Side-chain replacements in a nanobody against a squalene/phytoene synthase family protein

The nanobody covered a mostly helical surface, rich in aromatic and aliphatic side chains, on a squalene/phytoene synthase family protein from Fructilactobacillus sanfranciscensis. All structures and binding outcomes were computed, and none was checked by experiment.

Target sequence: MNREKMMASQLETMETSEAVIKKHSSTFYYAFSKLPRYQALSIFVVYDFLRQLDDAADNNNVEQFQLIKGIWESVKNGKPNTSLGKNLQLIFQVFQIPEKLIDEMILGQEEDLKKGGY

Starting nanobody sequence: QVQLQESGGGLVQAGSSLRLACAATGSKEFMLLMGWYRQAPGKQRGMVAIILSGFPGHYADSVKGRFTISRDNAKNTVYLQMNSLKPEDTATYYCHADFFYLEGHRIVFDDYWGQGTQVTVSS

Co-folded model of the target and the binder:
């Protein structure tokens, strides 16, 4: 039974993403505090995923960038094998977020990493 | 750049209904959270109803059962059906949206407010 470990991991992720959300907009953070928990968790997963991509690119962390990119590719291919990937698959279906938006960001960040590295 | 255009406000008698609409235009952004807030003279702006893409709406206690929020993602429009209006509902109603978009190679999170539409409920 790994339910408590999964919930603890999601809580840790939520606390990190909560700081980012709070900085984004005070109105959004207020609304976030009023949402049912499962909706708040869904928002946190999206923000956490996007923050990890941006952080990896900003820090020139090629290894982490490729790991996160791989998770995203697995989501698009319908075969996620990590907790984050499985959560993203469900959330992108529910939110109907355009995959193209994420693809374009990853492509450009990947090009910047190649230039900035050399 | 996102622009929010509200419509549907007006002056009505208590017990009447109104429907507000807020359309987001000129946008290639993803509208994650949309909602309605209101501010009466001398009061702070407060949440009325919010709706996260793909989820049911969430309401302030004072409007539960009387107001219904809905959204049409194809039109990037959020609606507020206001039934059984009371004089206490008199306020300027503001549309608000939280969204994200690409700026270069970065995901940017931002928000916009509409200019507001007046709802006045007389006894």
């Amino acid at each position: 039974m790994n339910r408590e470990k999964m919930m603890a991991s999601q809580l840790e992720t939520m606390e990190t993403s909560e700081a980012v959300i709070k900085k984004h907009s005070s109105t959004f953070y207020y609304a976030f505090s009023k949402l049912p928990r499962y909706q708040a968790l869904s928002i946190f997963v999206v923000y956490d995923f996007l923050r990890q991509l941006d952080d990896a690119a900003d820090n020139n962390n090629v290894e982490q960038f490729q790991l996160i990119k791989g998770i995203w590719e697995s989501v698009k291919n319908g075969k996620p094998n990590t907790s984050l990937g499985k959560n993203l698959q469900l959330i992108f279906q529910v939110f109907q977020i355009p995959e193209k938006l994420i693809d374009e960001m990853i492509l450009g960040q990947e090009e910047d990493l190649k230039k900035g590295g050399y | 750049q996102v622009q929010l255009q509200e419509s549907g406000g007006g002056l009505v008698q208590a017990g009447s209904s109104l429907r507000l609409a807020c359309a987001a235009t000129g946008s290639k952004e993803f509208m994650l959270l949309m909602g309605w807030y209101r501010q009466a003279p001398g009061k702070q702006r407060g949440m009325v109803a919010i709706i996260l893409s793909g989820f049911p709406g969430h309401y302030a206690d004072s409007v539960k059962g009387r107001f219904t929020i809905s959204r049409d993602n194809a039109k990037n429009t959020v609606y507020l059906q206001m039934n059984s209006l009371k004089p206490e509902d008199t306020a300027t109603y503001y549309c608000h949206a939280d969204f994200f978009y690409l700026e270069g190679h970065r995901i940017v999170f931002d928000d916009y407010w509409g200019q507001g539409t007046q709802v006045t409920v007389s006894s």

Residues are numbered sequentially along each chain, not by an antibody scheme. Each design was built on and compared with the baseline, the best design up to that point.

The first replacement was F109Y in CDR3, where phenylalanine lay against target H24, Y47 and L50. This form was predicted to grip the target about as tightly as the baseline and was not kept. Tyrosine met target F28 and F32 instead, apparently exchanging one set of ring contacts for another.

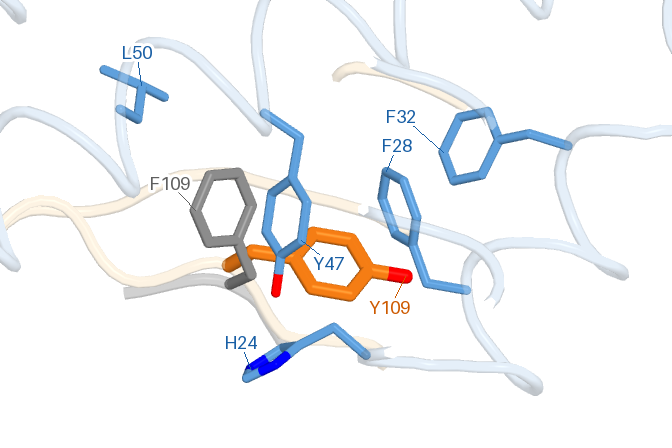
F109Y near target H24, F28, F32, Y47 and L50, with the old side chain in gray, the new in orange and target residues in blue. Here and below, any dashes link polar atoms that lie close in one sampled model; the text follows the consensus of the predictions, so the two can differ.

I107R replaced a CDR3 isoleucine that rested on target L50 and M105. With it, the target was expected to be held far more weakly. No reliable pose emerged, probably because a long, charged side chain was ill suited to these nonpolar neighbors.

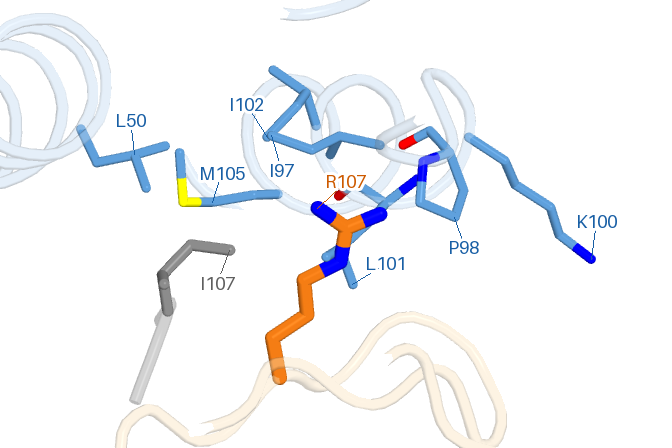
I107R laid onto the baseline pose, near target L50, L101, I102 and M105.

The next design paired F55E in CDR2 with I107V. The phenylalanine had touched target Y38, Q39, V94 and F95, and the isoleucine target L50 and M105. The pair was a predicted downgrade. Glutamate formed a salt bridge with target R3 and hydrogen bonds with Y38 and Q39 but lost V94, while valine kept only L50. The polar gains may not have repaid the lost packing, although neither replacement was isolated.

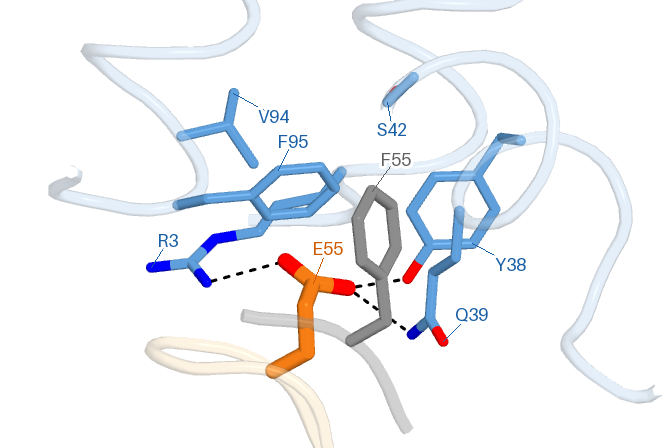
F55E near target R3, Y38, Q39, V94 and F95.

F100L altered a CDR3 residue that contacted target L101. With leucine present, the modeled hold tightened, and this design became the baseline. Leucine reached both I97 and L101 of the target, while binder H105 gained a hydrogen bond to the backbone of target G108. The branched side chain probably fitted this aliphatic patch better than a flat ring.

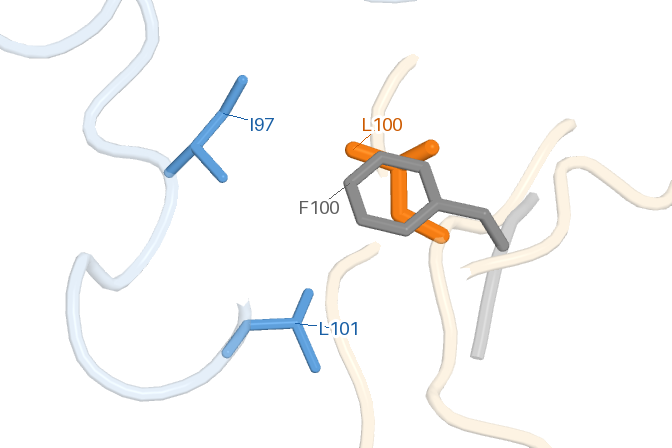
F100L near target I97 and L101.

S53Y replaced a CDR2 serine that hydrogen-bonded to the backbone of target F95. In the model it appeared to impair binding. Tyrosine only grazed target F95, Q96 and P98, suggesting that its bulk was no substitute for the lost bond.

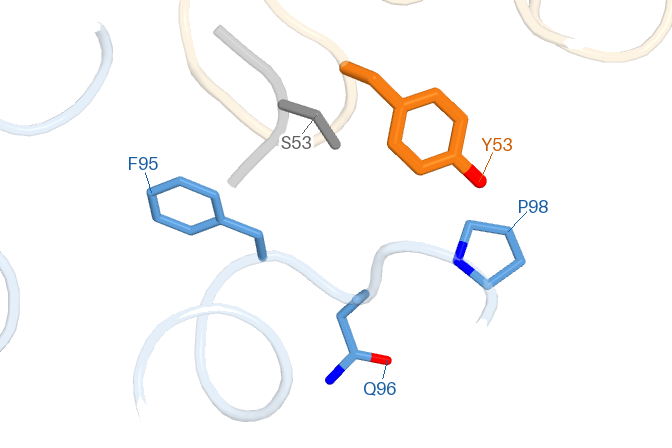
S53Y near target F95, Q96 and P98.

F30L in CDR1 was combined with F55P. Binder F30 had lain on target Q96, I97 and P98, and binder F55 on target M7, Y38, Q39, V94 and F95. This form was predicted to grip far less tightly, and it yielded no dependable pose. Two aromatic contacts were removed at once, and proline may have strained CDR2, but the separate effects could not be assigned.

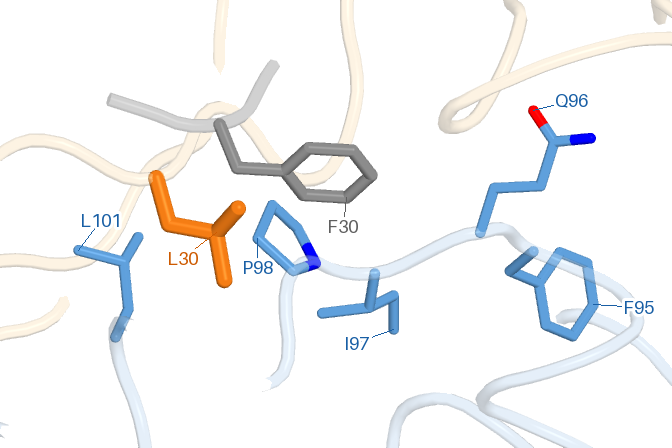
F30L near target Q96, I97 and P98.

F30I and L32V changed two CDR1 residues, the first touching target Q96, I97 and P98 and the second target I43 and F95. The target was expected to be held about equally tightly, so the baseline stayed. The pose shifted, however: isoleucine moved to target L50, valine had no stable partner, and binder M31 engaged target I43 and V46. Those new contacts may have offset losses in CDR2.

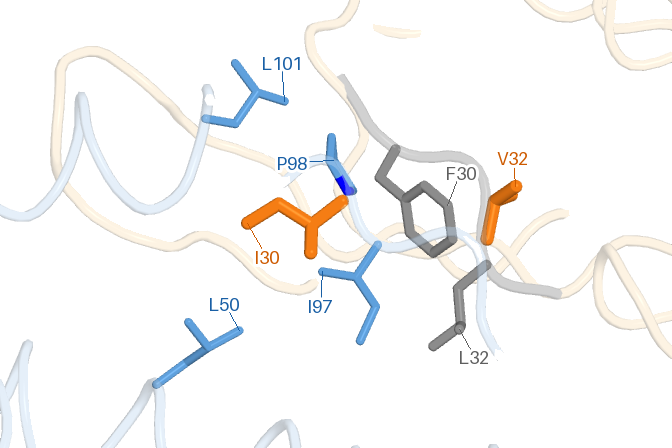
F30I and L32V, with the old binder laid onto the new pose, near target L50, I97, P98 and L101.

E29D shortened a CDR1 side chain that had no consistent target contact. It was computed to be roughly neutral for binding and was not retained. Aspartate merely brushed target L101, as might be expected at the edge of an interface.

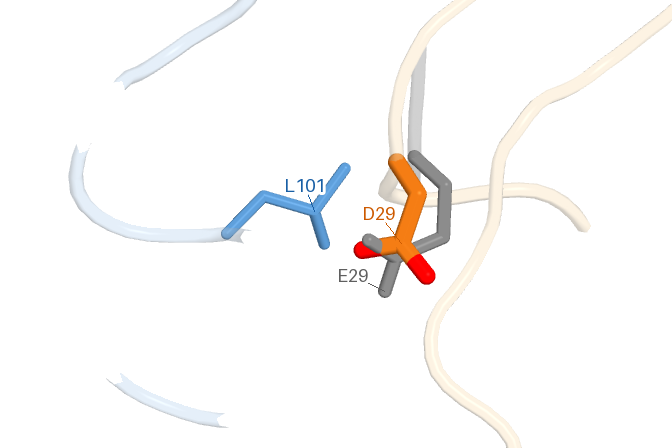
E29D near target L101.

F55Q was then paired with I107V. In the baseline, the phenylalanine contacted target M7, Y38, Q39, V94 and F95, and the isoleucine target L50, L101, I102 and M105. The predicted hold tightened, and both replacements joined F100L in the baseline. Glutamine hydrogen-bonded to target Q39 and still lay against F95, while valine kept L50, L101 and M105. A neutral amide may have suited this partly polar site better than glutamate, but the earlier design had also lacked F100L, so neither replacement could be credited alone.

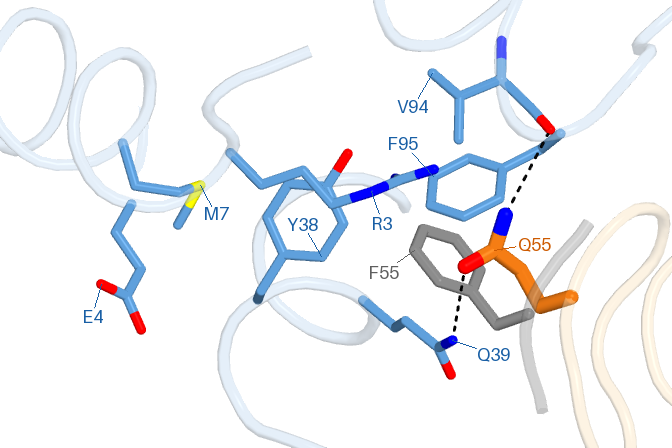
F55Q near target Y38, Q39, V94 and F95.

H58T replaced a CDR2 histidine resting on target P36. It appeared to leave modeled binding essentially unaffected, and histidine was kept. Threonine made the same contact, which suggested that a ring was unnecessary there.

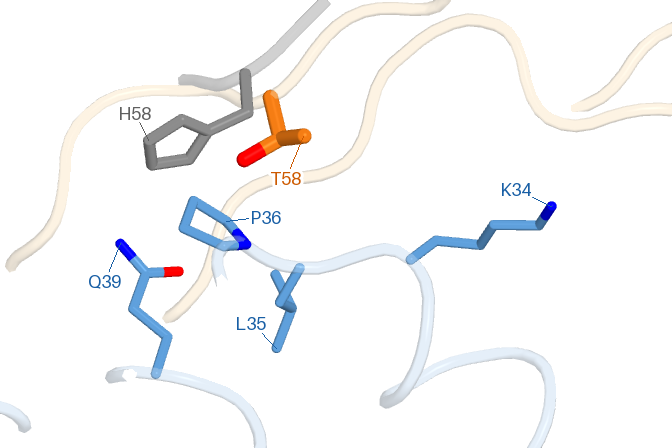
H58T near target K34, L35 and P36.

E29N was combined with F30Y. The glutamate had skimmed target L101, and the phenylalanine had covered target Q96, I97 and P98. This form was predicted to grip less tightly. Asparagine had no lasting contact, whereas tyrosine kept the ring's partners and added hydrogen bonds to the backbone of target F95 and Q96. Binder F109 lost target F32 and I43, but the contacts did not show which replacement was responsible.

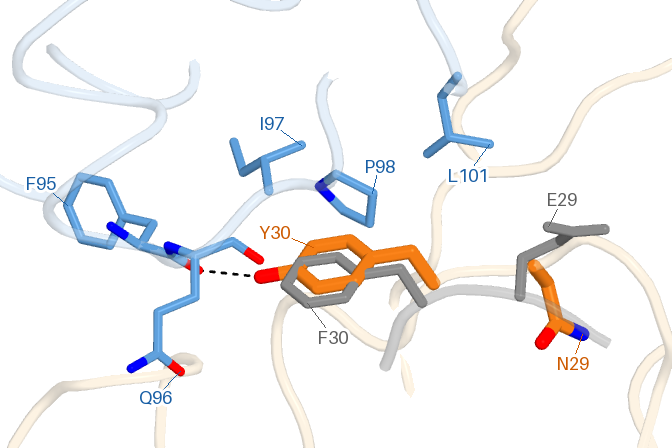
F30Y and E29N near target F95, Q96, I97, P98 and L101.

L32G removed a side chain that now sat among target F32, I43 and I97. The target was expected to be held much more weakly, and no convincing pose was found. Glycine probably left a hydrophobic gap and loosened CDR1, whereas the earlier valine had retained some bulk and been accompanied by a different pose.

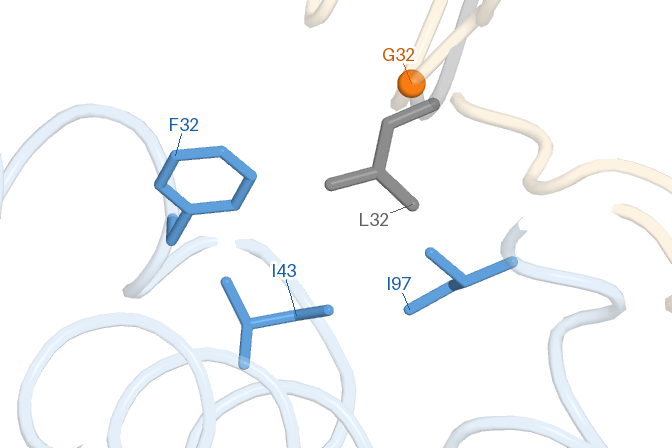
L32G laid onto the baseline pose, near target F32, I43 and I97.

E29D was tried on the current baseline, where glutamate made marginal contact with target L101. It was again about neutral in the prediction and was set aside. Aspartate found no steady partner, consistent with a peripheral position.

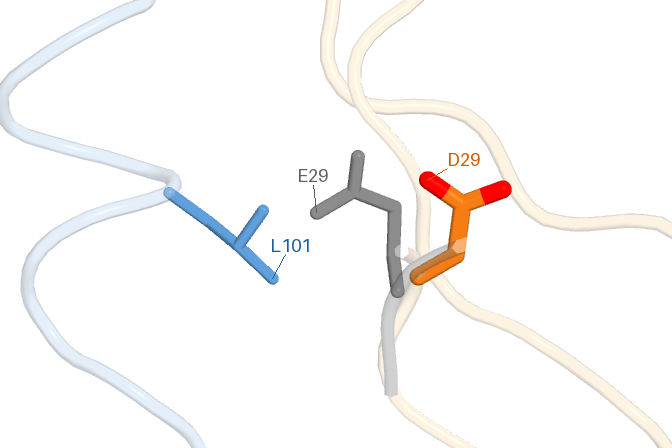
E29D near target L101.

S53E replaced the serine bonded to the backbone of target F95. With glutamate present, the modeled hold loosened sharply, and no pose could be trusted. A charged carboxylate cannot donate a hydrogen bond as a hydroxyl does, and it was probably costly to bury there.

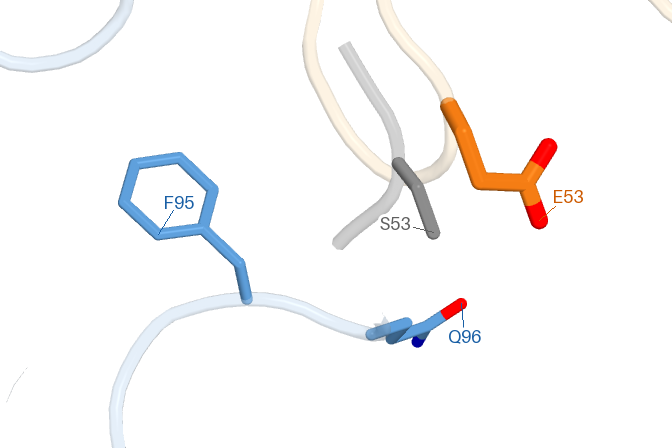
S53E near target F95 and Q96.

R106G removed a CDR3 arginine that formed salt bridges with target D54 and D58. It appeared to impair predicted binding. Glycine scarcely reached target D54 and M105, and binder F109 lost target F32 and I43. Loss of the charge pairing was the likely cause, perhaps with added loop flexibility.

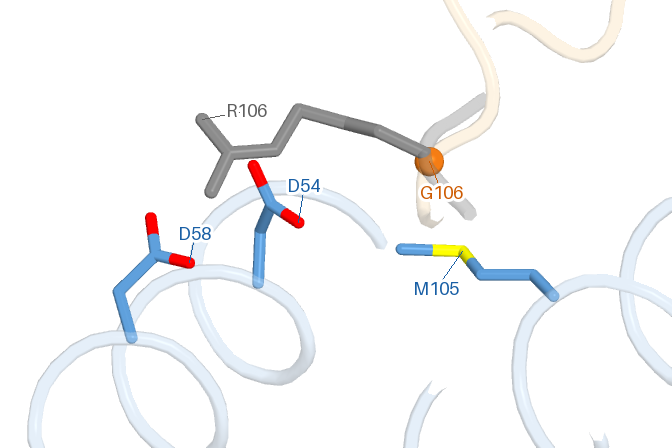
R106G near target D54, D58 and M105.

S53G deleted the serine side chain that bonded to the backbone of target F95. The target was expected to be held more weakly. Glycine made only glancing contact with target V94 and F95. Since larger, charged and smaller substitutes had all fared worse, the short hydroxyl itself seemed to matter.

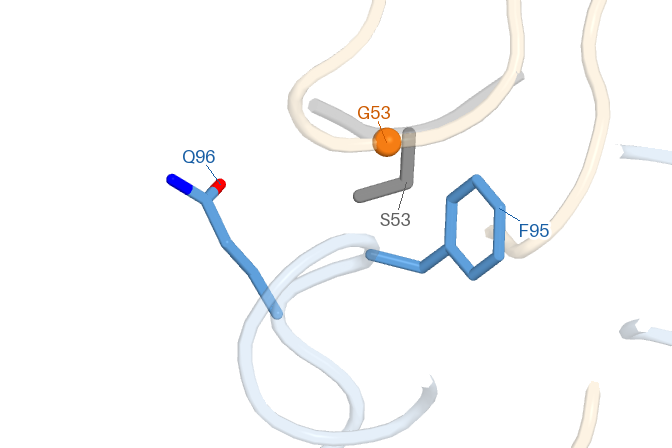
S53G near target F95 and Q96.

D98Y replaced a CDR3 aspartate lying against target F32. It was a predicted upgrade and was carried forward. Tyrosine packed against target F28, A31 and F32 and hydrogen-bonded to the backbone of F28, although binder F109 lost its contact with target F32. An aromatic ring probably suited this nonpolar patch better than a carboxylate.

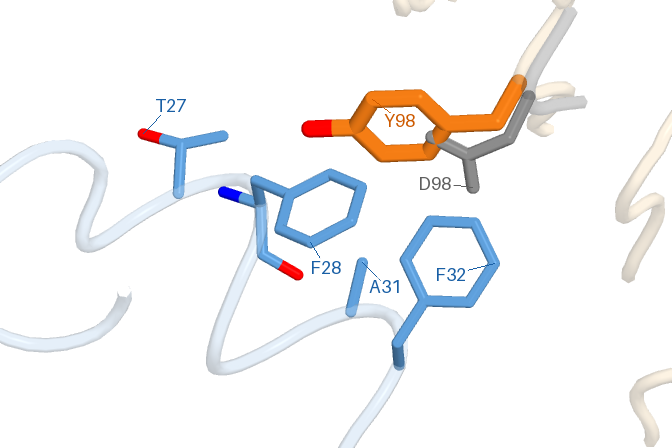
D98Y near target T27, F28, A31 and F32.

The best design overall carried F55Q, D98Y, F100L and I107V. It had a confidently modeled interface and was predicted to bind far better than the starting nanobody.

Final nanobody sequence: QVQLQESGGGLVQAGSSLRLACAATGSKEFMLLMGWYRQAPGKQRGMVAIILSGQPGHYADSVKGRFTISRDNAKNTVYLQMNSLKPEDTATYYCHAYFLYLEGHRVVFDDYWGQGTQVTVSS

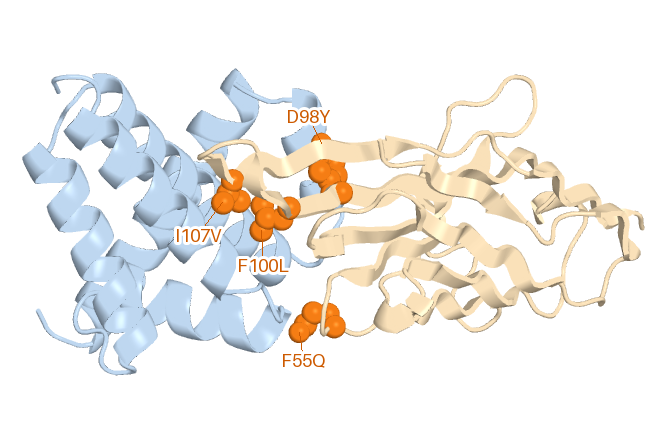
The final complex, with the target in pale blue, the binder in pale orange and side chains that differ from the start as orange spheres.

The predictions favored a well-fitted hydrophobic core with a few specific polar contacts. The core comprised tyrosine at binder position 98 against target F28, A31 and F32, leucine at 32 against target F32, I43 and I97, leucine at 100 against target L101, and a branched aliphatic residue at 107 against target L50 and M105. Phenylalanine was retained at 30, and either phenylalanine or tyrosine served at 109. The favored polar residues were serine at 53 for the backbone of target F95, arginine at 106 for target D54 and, in combination with valine at 107, glutamine at 55 for target Q39. Positions 29 and 58 tolerated the single replacements tried. The predictions argued against arginine at 107, glycine at 32 or 106, and any tested substitute for serine at 53, and added hydrogen bonds did not by themselves ensure a tighter modeled hold.